A helical surface that mixes oily side chains with charged ones poses an awkward chemical problem: a binder has to shield the first kind from water without leaving the second buried and unpaired. Here that surface belonged to an ATP-cone domain-containing protein from Clostridium, and the binder was a 125-residue nanobody. All structures and outcomes below were computed rather than measured, and real binding may differ.

Target sequence: MNVIKKDGSIQNLNIEKIQTSIINASNDINFSLNSSDIKDISNEIITVLNKIRKDNTSTYELVGITIKSLIKLGFRDIAKSYFSHNLI

Starting nanobody: QVQLVESGGGSVQAGGSLRLSCAASGRTSSIKSVAWFRQAPGKERENVAVIYFDVDMTYYAESVKGRFTISRDNAKNTVYLQMNSLKPEDTAVYYCAANTKPFSVSTEESEFDYWGQGTQVTVSS

Here is the predicted structure of the unmutated complex.
Amino acid sequence: MNVIKKDGSIQNLNIEKIQTSIINASNDINFSLNSSDIKDISNEIITVLNKIRKDNTSTYELVGITIKSLIKLGFRDIAKSYFSHNLI
Amino acid sequence: QVQLVESGGGSVQAGGSLRLSCAASGRTSSIKSVAWFRQAPGKERENVAVIYFDVDMTYYAESVKGRFTISRDNAKNTVYLQMNSLKPEDTAVYYCAANTKPFSVSTEESEFDYWGQGTQVTVSS
Repeated sequence: MNVIKKDGSIQNLNIEKIQTSIINASNDINFSLNSSDIKDISNEIITVLNKIRKDNTSTYELVGITIKSLIKLGFRDIAKSYFSHNLI
Repeated sequence: QVQLVESGGGSVQAGGSLRLSCAASGRTSSIKSVAWFRQAPGKERENVAVIYFDVDMTYYAESVKGRFTISRDNAKNTVYLQMNSLKPEDTAVYYCAANTKPFSVSTEESEFDYWGQGTQVTVSS
């Protein structure tokens, strides 16, 4: 699965970069995610990506999927923090 | 498949208020977010605000934070931009735009599939 970046460049999907961004967003609101939460969030993101059956995704789509996955799993405050830092 | 019509533009003195409306018709259930963009003469078109329907989150450009509010009336398929404390720098043609891509979260013009015709806002000093 490849990611089309904002500048048009293409990179392989790197779930660790997404996890780092989620952890940073949680730290900004003084919330600690445990490894089980991070795994559950990551699995939900991948599940949604597989449902849309795309060879490529975009940074914009991936941000949206990440936000919806966080909300679905009950991490709405983290989703709001993530939105604030990743929209631009 | 989606048509957007802006209304509510006009002339106002600095410090005044206007409310823009973006009425959507057609396949409105496909709309995931609506944005307002503006273009002043001789300048590039820029994002002003976005409302994301699925996550109920809003974004504002720094130049309009605290003065502009984007909202929607789902029953009327209409998105509003309330513009308060208007400045001459806000003078522009204002466009509403719809993003129908699932999950897309972006302020980039290229992510918006459908566009209205624009409505003029003129703020005099």

Numbering runs sequentially along each chain, not by an antibody scheme. The nanobody met the target through its CDR2 and CDR3 loops. Every change was made in the nanobody, and each mutant was built on and compared with the baseline, the best design up to that point.

## Mutant 1: two lysines

Ser106Lys/Glu111Lys replaced two CDR3 residues that rested against target Tyr60. With these changes in place, predicted binding fell sharply, and the baseline stood. No reliable pose emerged. A long lysine may have crowded position 106, or the added positive charge may have been unwelcome near target Lys6.

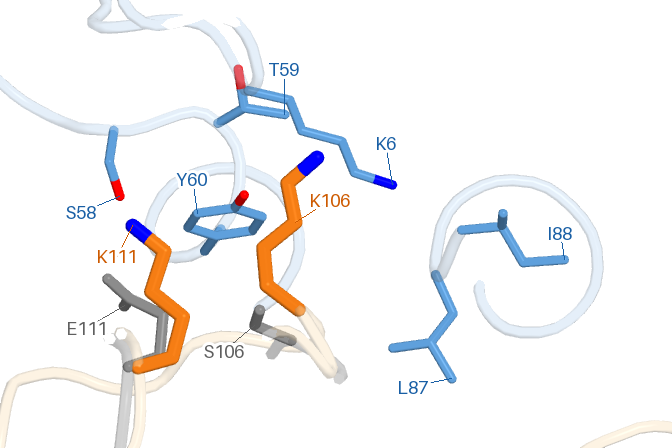
Ser106Lys/Glu111Lys laid onto the baseline pose near target Lys6, Tyr60 and Leu87, with old side chains gray, new ones orange and target residues blue. These views use one predicted model apiece and draw its polar contacts as dashes; some don't hold up in repeat predictions, and the text doesn't count them.

## Mutant 2: positions 56, 106 and 107

Asp56Gly/Ser106Thr/Thr107Pro altered a CDR2 residue that grazed target Arg76 and two CDR3 residues lying against target Tyr60 and Leu87, respectively. The trio was predicted to weaken binding and was dropped. The new residues kept the same partners, while nanobody Val105 traded target Val63 for Leu87. Proline restricts the backbone and may have shifted the loop, but its effect was not isolated.

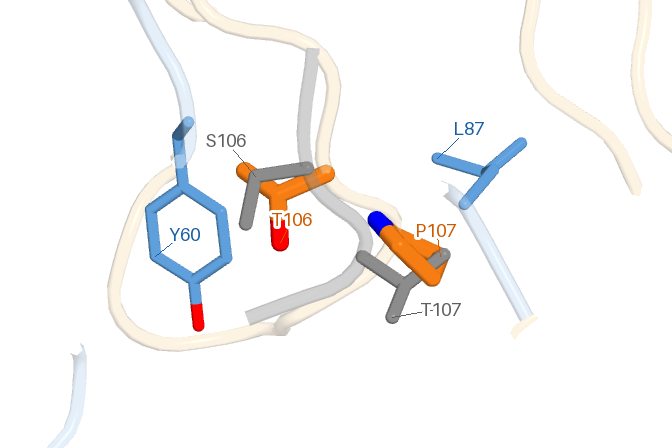
Ser106Thr/Thr107Pro beside target Tyr60 and Leu87.

## Mutant 3: an amide at 108

Glu108Asn shortened and neutralized a CDR3 side chain that leaned on target Tyr60. Relative to the baseline, predicted affinity was about the same, and the change was not kept. Asn108 held that contact and added a hydrogen bond to the tyrosine. An exposed hydrogen bond often gains little, because it replaces one to water.

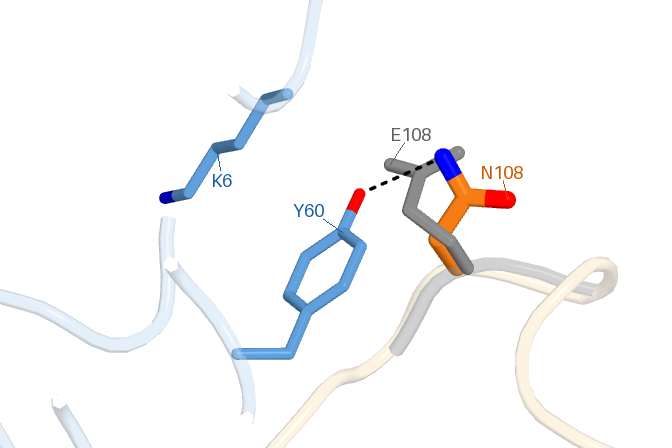
Glu108Asn with target Lys6 and Tyr60.

## Mutant 4: an amide at 106

Ser106Asn enlarged another neighbor of target Tyr60. With it in place, modelled binding fell, so the baseline remained. Asn106 still touched the tyrosine, but nanobody Val105 lost its backbone hydrogen bond to that residue and its packing on target Gly64. The amide probably nudged CDR3 off the helix, at a cost that new CDR2 contacts, including a salt bridge from Asp56 to target Arg76, did not repay.

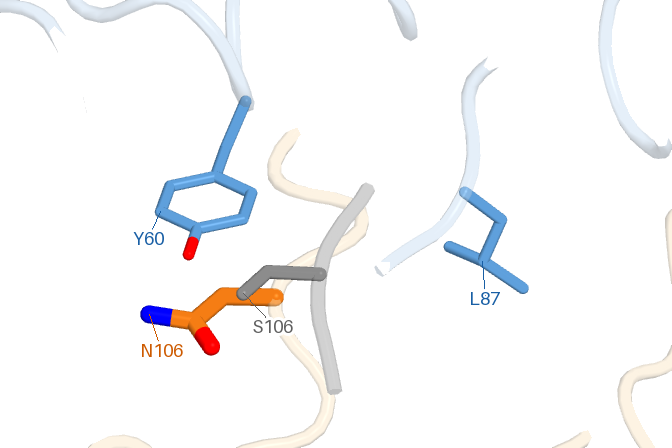
Ser106Asn between target Tyr60 and Leu87.

## Mutant 5: positions 103 and 105

Phe103Trp/Val105Asp changed two hydrophobic CDR3 residues. Phe103 lay against target Val48, Gly64, Ile65 and Lys68, while Val105 covered target Val63, Gly64 and Phe83 and made the backbone bond to Tyr60. The pair was predicted to weaken binding severely and was discarded. The complex could not be modelled with confidence. Burying a carboxylate among nonpolar groups was a likely cause, though the bulkier tryptophan may have contributed.

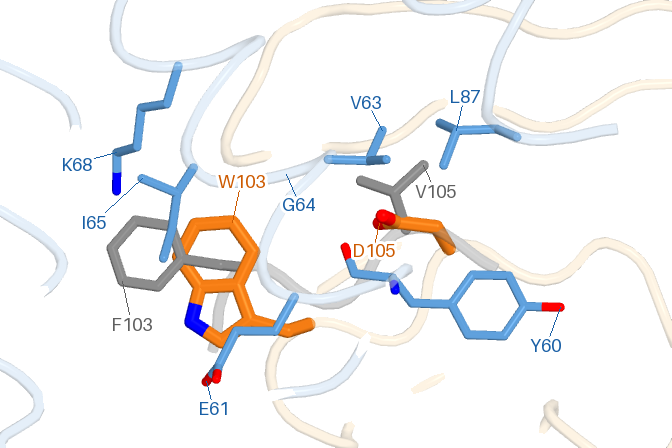
Phe103Trp/Val105Asp beside target Tyr60, Val63, Gly64, Ile65 and Lys68.

## Mutant 6: a longer acid at 54

Asp54Glu lengthened a CDR2 residue that both packed against target Lys68 and formed a salt bridge with it. Predicted affinity increased, and this mutant became the baseline. Glu54 kept the salt bridge but not the packing. Its extra methylene may have let the charges meet more comfortably, although the contacts alone did not explain the gain.

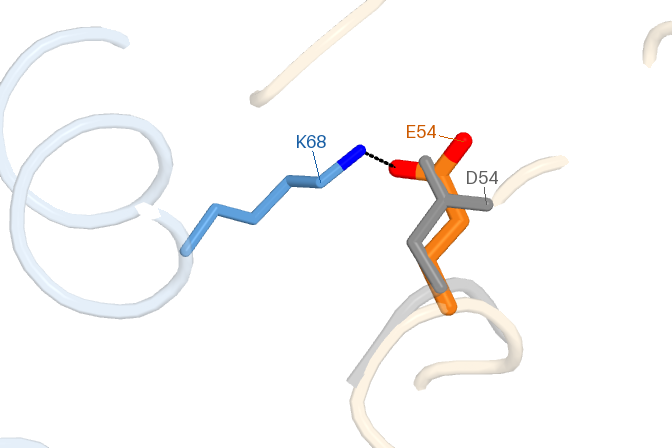
Asp54Glu next to target Lys68.

## Mutant 7: two CDR3 serines

Ser104Phe/Ser106Thr replaced one serine that only brushed target Tyr60 and Glu61 and another that sat against Tyr60. With both in place, predicted binding rose, and they joined Glu54 in the baseline. Phe104 now packed against Tyr60 and Glu61, and Thr106 kept the serine's contact. The ring plausibly covered surface that serine had left open, though neither change was tested alone. The gain came despite the loss of the salt bridge between nanobody Glu54 and target Lys68.

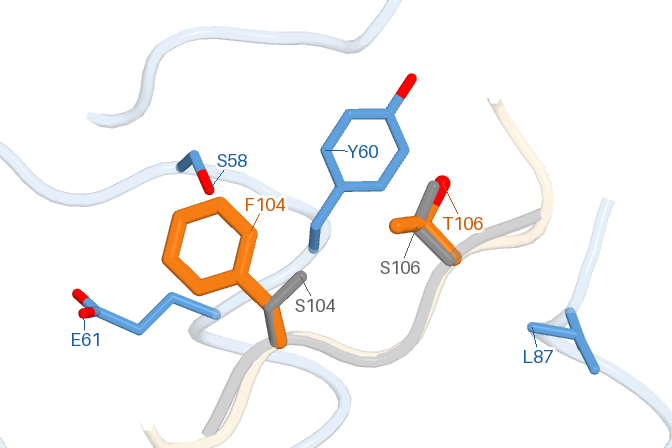
Ser104Phe/Ser106Thr with target Ser58, Tyr60, Glu61 and Leu87.

## Mutant 8: leucine at 53

Phe53Leu changed a CDR2 residue that had no lasting contact with the target. It was predicted to weaken binding and was set aside. Leu53 made no steady contact either, so the interface offered no explanation. The phenylalanine may have supported the loop's shape from within.

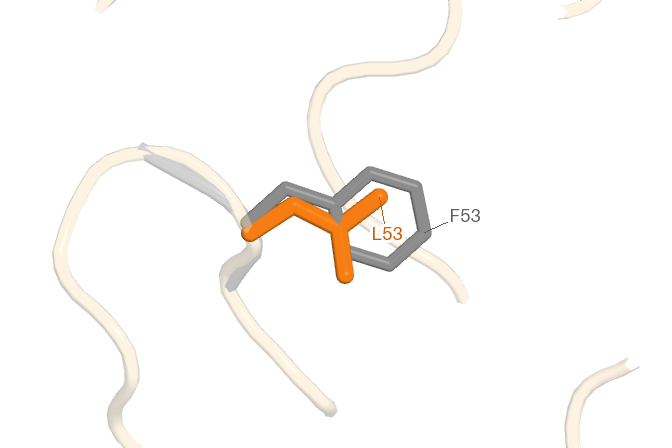
Phe53Leu, with no target residue close enough to be drawn.

## Mutant 9: positions 103, 104 and 111

Phe103Tyr/Phe104Val/Glu111Gln altered three CDR3 residues. In this baseline, Phe103 touched target Val48, Ile52, Glu61, Gly64, Ile65 and Lys68, with a backbone hydrogen bond to Gly64. Phe104 covered target Tyr60 and Glu61, and Glu111 met Tyr60. Predicted affinity decreased, and the baseline was retained.

Tyr103 stopped packing on Glu61 and Gly64, Val104 lost Tyr60, and Gln111 kept its contact. The lost packing seemed to outweigh two added salt bridges, from nanobody Glu54 and Glu108 to target Lys68 and Lys6, respectively.

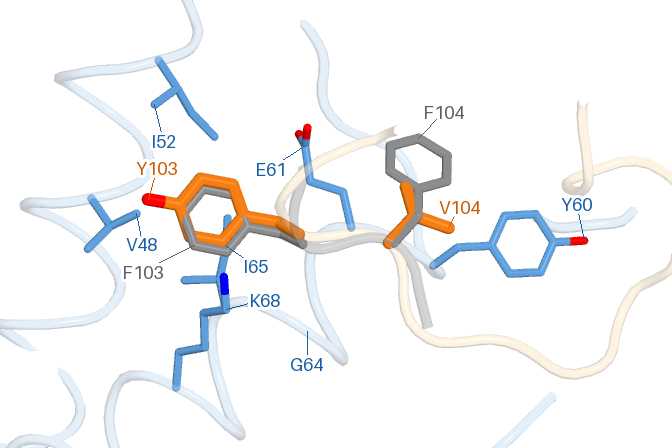
Phe103Tyr/Phe104Val near target Val48, Ile52, Tyr60, Glu61, Ile65 and Lys68.

## Mutant 10: the adjacent phenylalanines

Phe103Trp/Phe104Asn enlarged the ring that reached target Val48 and Ile52 and removed the one over target Tyr60 and Glu61. With this pair in place, computed binding fell, and neither change was kept. Trp103 lost Val48, Ile52 and the backbone bond to Gly64, while Asn104 only skimmed its partners. Tryptophan may have been too wide to seat fully, and asparagine too small and polar to replace a ring.

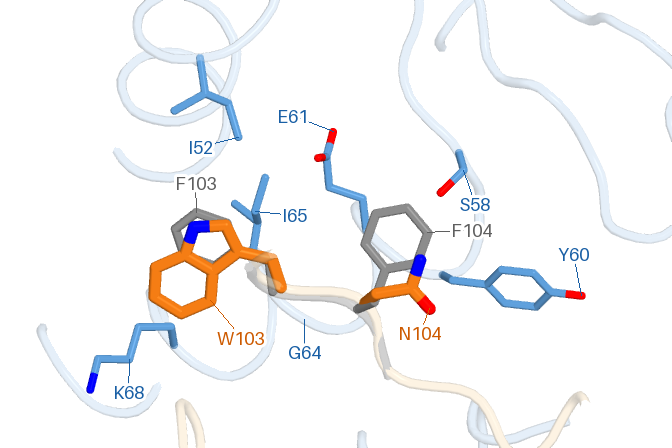
Phe103Trp/Phe104Asn near target Ile52, Tyr60, Glu61, Gly64 and Ile65.

## Mutant 11: positions 54 and 57

Glu54Asp/Met57Leu restored the original acid at a position now barely reaching target Lys68, and replaced a CDR2 methionine nestled among target Ile67, Ala79, Lys80 and Phe83. The pair was predicted to weaken binding, leaving the baseline unchanged. Asp54 remained marginal, and Leu57 reached only Lys80 and Phe83. Branched leucine probably could not extend as far as methionine, but undoing the earlier gain at 54 may also have mattered.

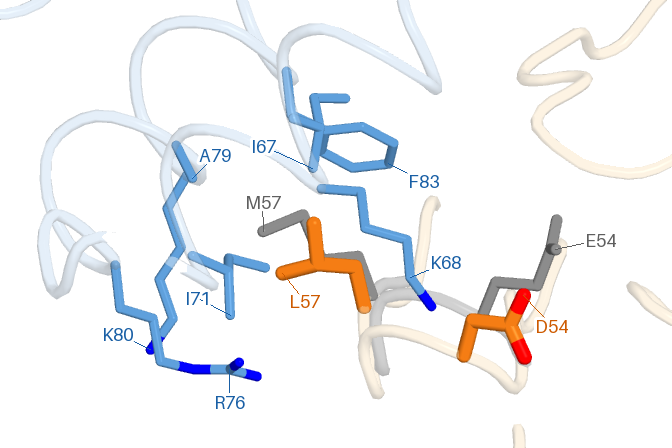
Glu54Asp/Met57Leu with target Ile67, Lys68, Ala79, Lys80 and Phe83.

## Mutant 12: positions 57, 103 and 107

Met57Asp/Phe103Tyr/Thr107Leu changed the methionine by target Ile67 and Ala79, the ring by target Val48 and Ile65, and the threonine on target Leu87. Predicted affinity decreased steeply, and the mutant was dropped. It yielded no dependable pose. A charge in methionine's largely nonpolar niche was the main suspect, since Tyr103 had still allowed a pose in mutant 9, but Leu107 could not be excluded.

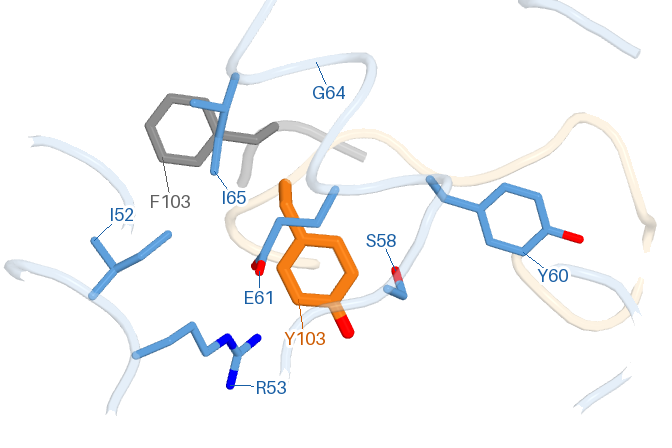
Phe103Tyr laid onto the baseline pose near target Ile52, Glu61, Gly64 and Ile65.

## Mutant 13: three aliphatic side chains

Tyr52Val/Phe104Leu/Thr107Ile replaced a CDR2 ring spanning target Phe83 and Leu87, the CDR3 ring on target Tyr60 and Glu61, and the threonine against Leu87. With these in place, predicted binding fell a long way, and the baseline held. Val52 lost Leu87, Leu104 lost Glu61, and Ile107 kept the threonine's contact. Smaller aliphatic groups apparently covered less than the rings had, and added polar contacts from CDR2 to target Lys68 and Arg76 did not compensate.

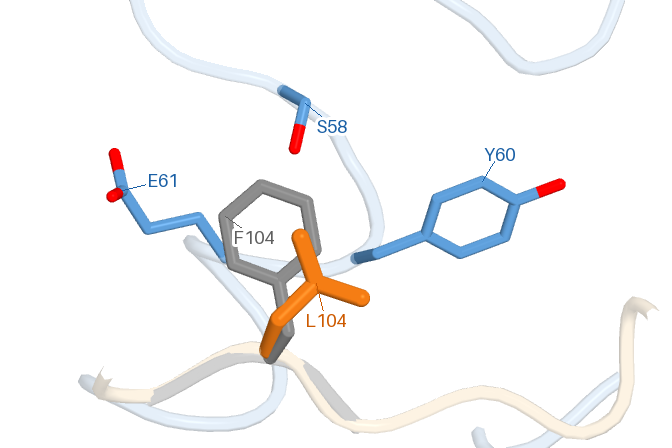
Phe104Leu beside target Ser58, Tyr60 and Glu61.

## Mutant 14: positions 52 and 104

Tyr52Arg/Phe104Leu again removed the rings lying on target Phe83 and Leu87 and on target Tyr60 and Glu61. The pair was predicted to weaken binding greatly and was not carried forward. This time no trustworthy pose was found. Leu104 had permitted one in mutant 13, which suggested that arginine's charge was poorly tolerated against the hydrophobic Phe83 and Leu87.

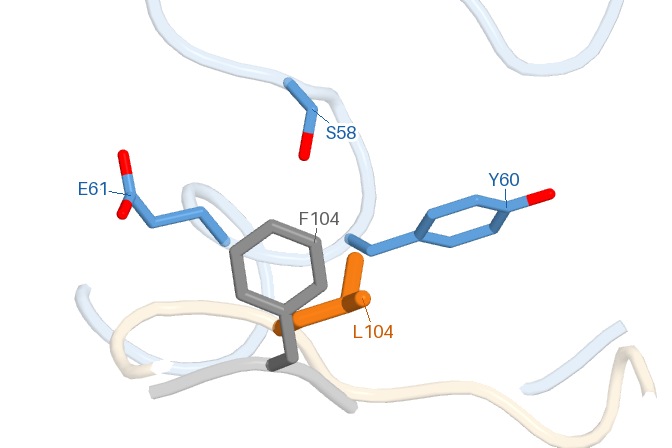
Phe104Leu laid onto the baseline pose by target Ser58, Tyr60 and Glu61.

## Mutant 15: positions 55 and 58

Val55Lys/Thr58Asn changed two CDR2 residues, a valine tucked against target Ile67, Lys68 and Ile71 and a threonine at the fringe of target Phe83. Predicted affinity decreased markedly, so the baseline stayed. The pose was too uncertain to assign contacts. Lysine seemed the likelier cause, as it would bring a positive charge against two isoleucines and close to another lysine.

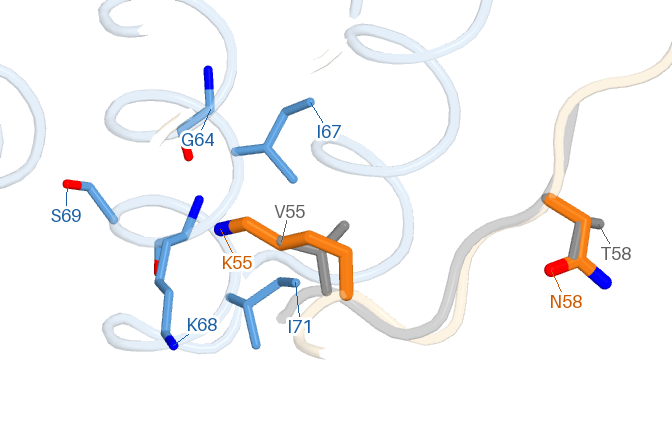
Val55Lys/Thr58Asn laid onto the baseline pose near target Ile67, Lys68 and Ile71.

## Mutant 16: positions 58, 104 and 107

Thr58Gln/Phe104His/Thr107Arg altered the threonine grazing target Phe83, the ring on target Tyr60 and Glu61, and the threonine on target Leu87. With all three in place, predicted binding stayed roughly level, and the baseline was kept. His104 preserved both packing contacts and hydrogen-bonded to target Ser58, suggesting that a flat polar ring could stand in for phenylalanine. Gln58 stayed peripheral, and Arg107 still lay against Leu87, perhaps with its charge facing water.

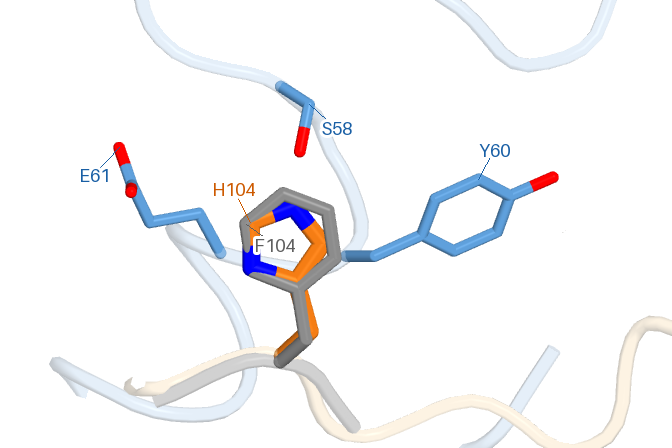
Phe104His with target Ser58, Tyr60 and Glu61.

## Mutant 17: positions 52, 108 and 111

Tyr52Phe/Glu108Asp/Glu111Gly removed the hydroxyl from the ring on target Phe83 and Leu87 and trimmed two glutamates that touched target Tyr60. The combination was predicted to strengthen binding and became the baseline.

Phe52 kept both partners. Asp108 packed against target Lys6 and Tyr60, forming a salt bridge with the first and a hydrogen bond with the second. Gly111 hardly reached Tyr60, but nanobody Ser110 gained a hydrogen bond to it. Shorter side chains may have let this polar network settle, though no single change could be credited.

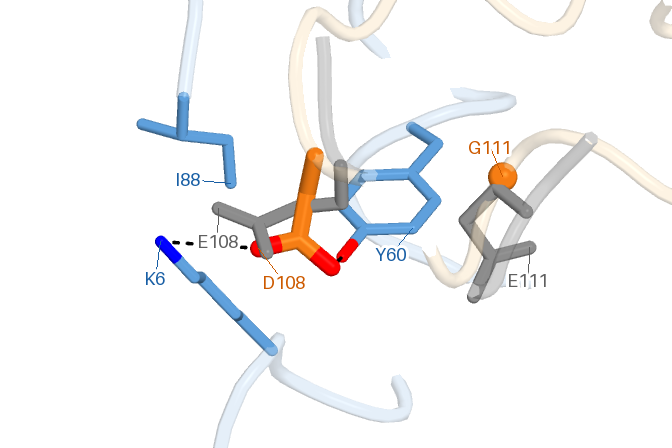
Glu108Asp/Glu111Gly near target Lys6, Tyr60 and Ile88.

## The resulting design

Mutant 17 was the best design overall, with a confidently modelled interface and far better predicted binding than the start. It carried Tyr52Phe/Asp54Glu/Ser104Phe/Ser106Thr/Glu108Asp/Glu111Gly.

Final nanobody: QVQLVESGGGSVQAGGSLRLSCAASGRTSSIKSVAWFRQAPGKERENVAVIFFEVDMTYYAESVKGRFTISRDNAKNTVYLQMNSLKPEDTAVYYCAANTKPFFVTTDESGFDYWGQGTQVTVSS

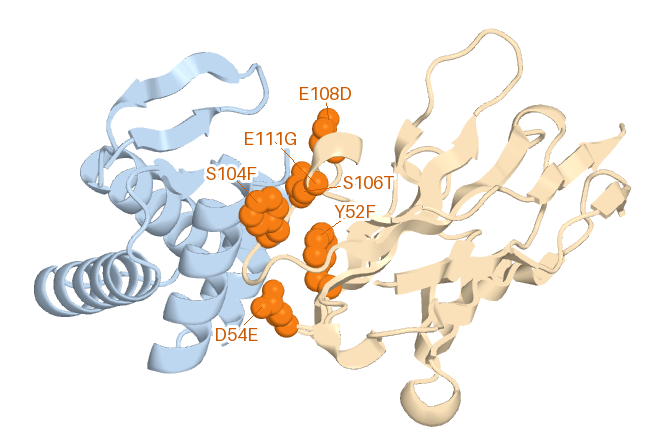
The final complex, with the target pale blue, the nanobody pale orange and side chains that differ from the start as orange spheres.

## What the predictions favored

The predictions favored hydrophobic side chains fitted closely to the target's helices. In CDR2, these were an aromatic ring at 52 over target Phe83 and Leu87, valine at 55 against Ile67 and Ile71, and methionine at 57 reaching Ile67 and Ala79. In CDR3, they were phenylalanine at 103 against target Val48 and Ile65, a flat ring at 104 over Tyr60 and Glu61, and valine at 105 on Val63, Gly64 and Phe83. Backbone hydrogen bonds from 103 and 105 to target Gly64 and Tyr60 accompanied this packing.

Around that core, the favored residues were polar: glutamate at 54, serine or threonine at 106, and aspartate at 108 paired with target Lys6. Extra salt bridges or hydrogen bonds did not by themselves ensure a predicted gain.

The predictions argued against charges at 52, 55, 57 or 105, lysines at 106 and 111 together, larger rings at 103, and nonaromatic residues at 104, although all of these were tried alongside other changes. Single changes disfavored asparagine at 106 and leucine in place of Phe53, even though that ring made no steady contact with the target.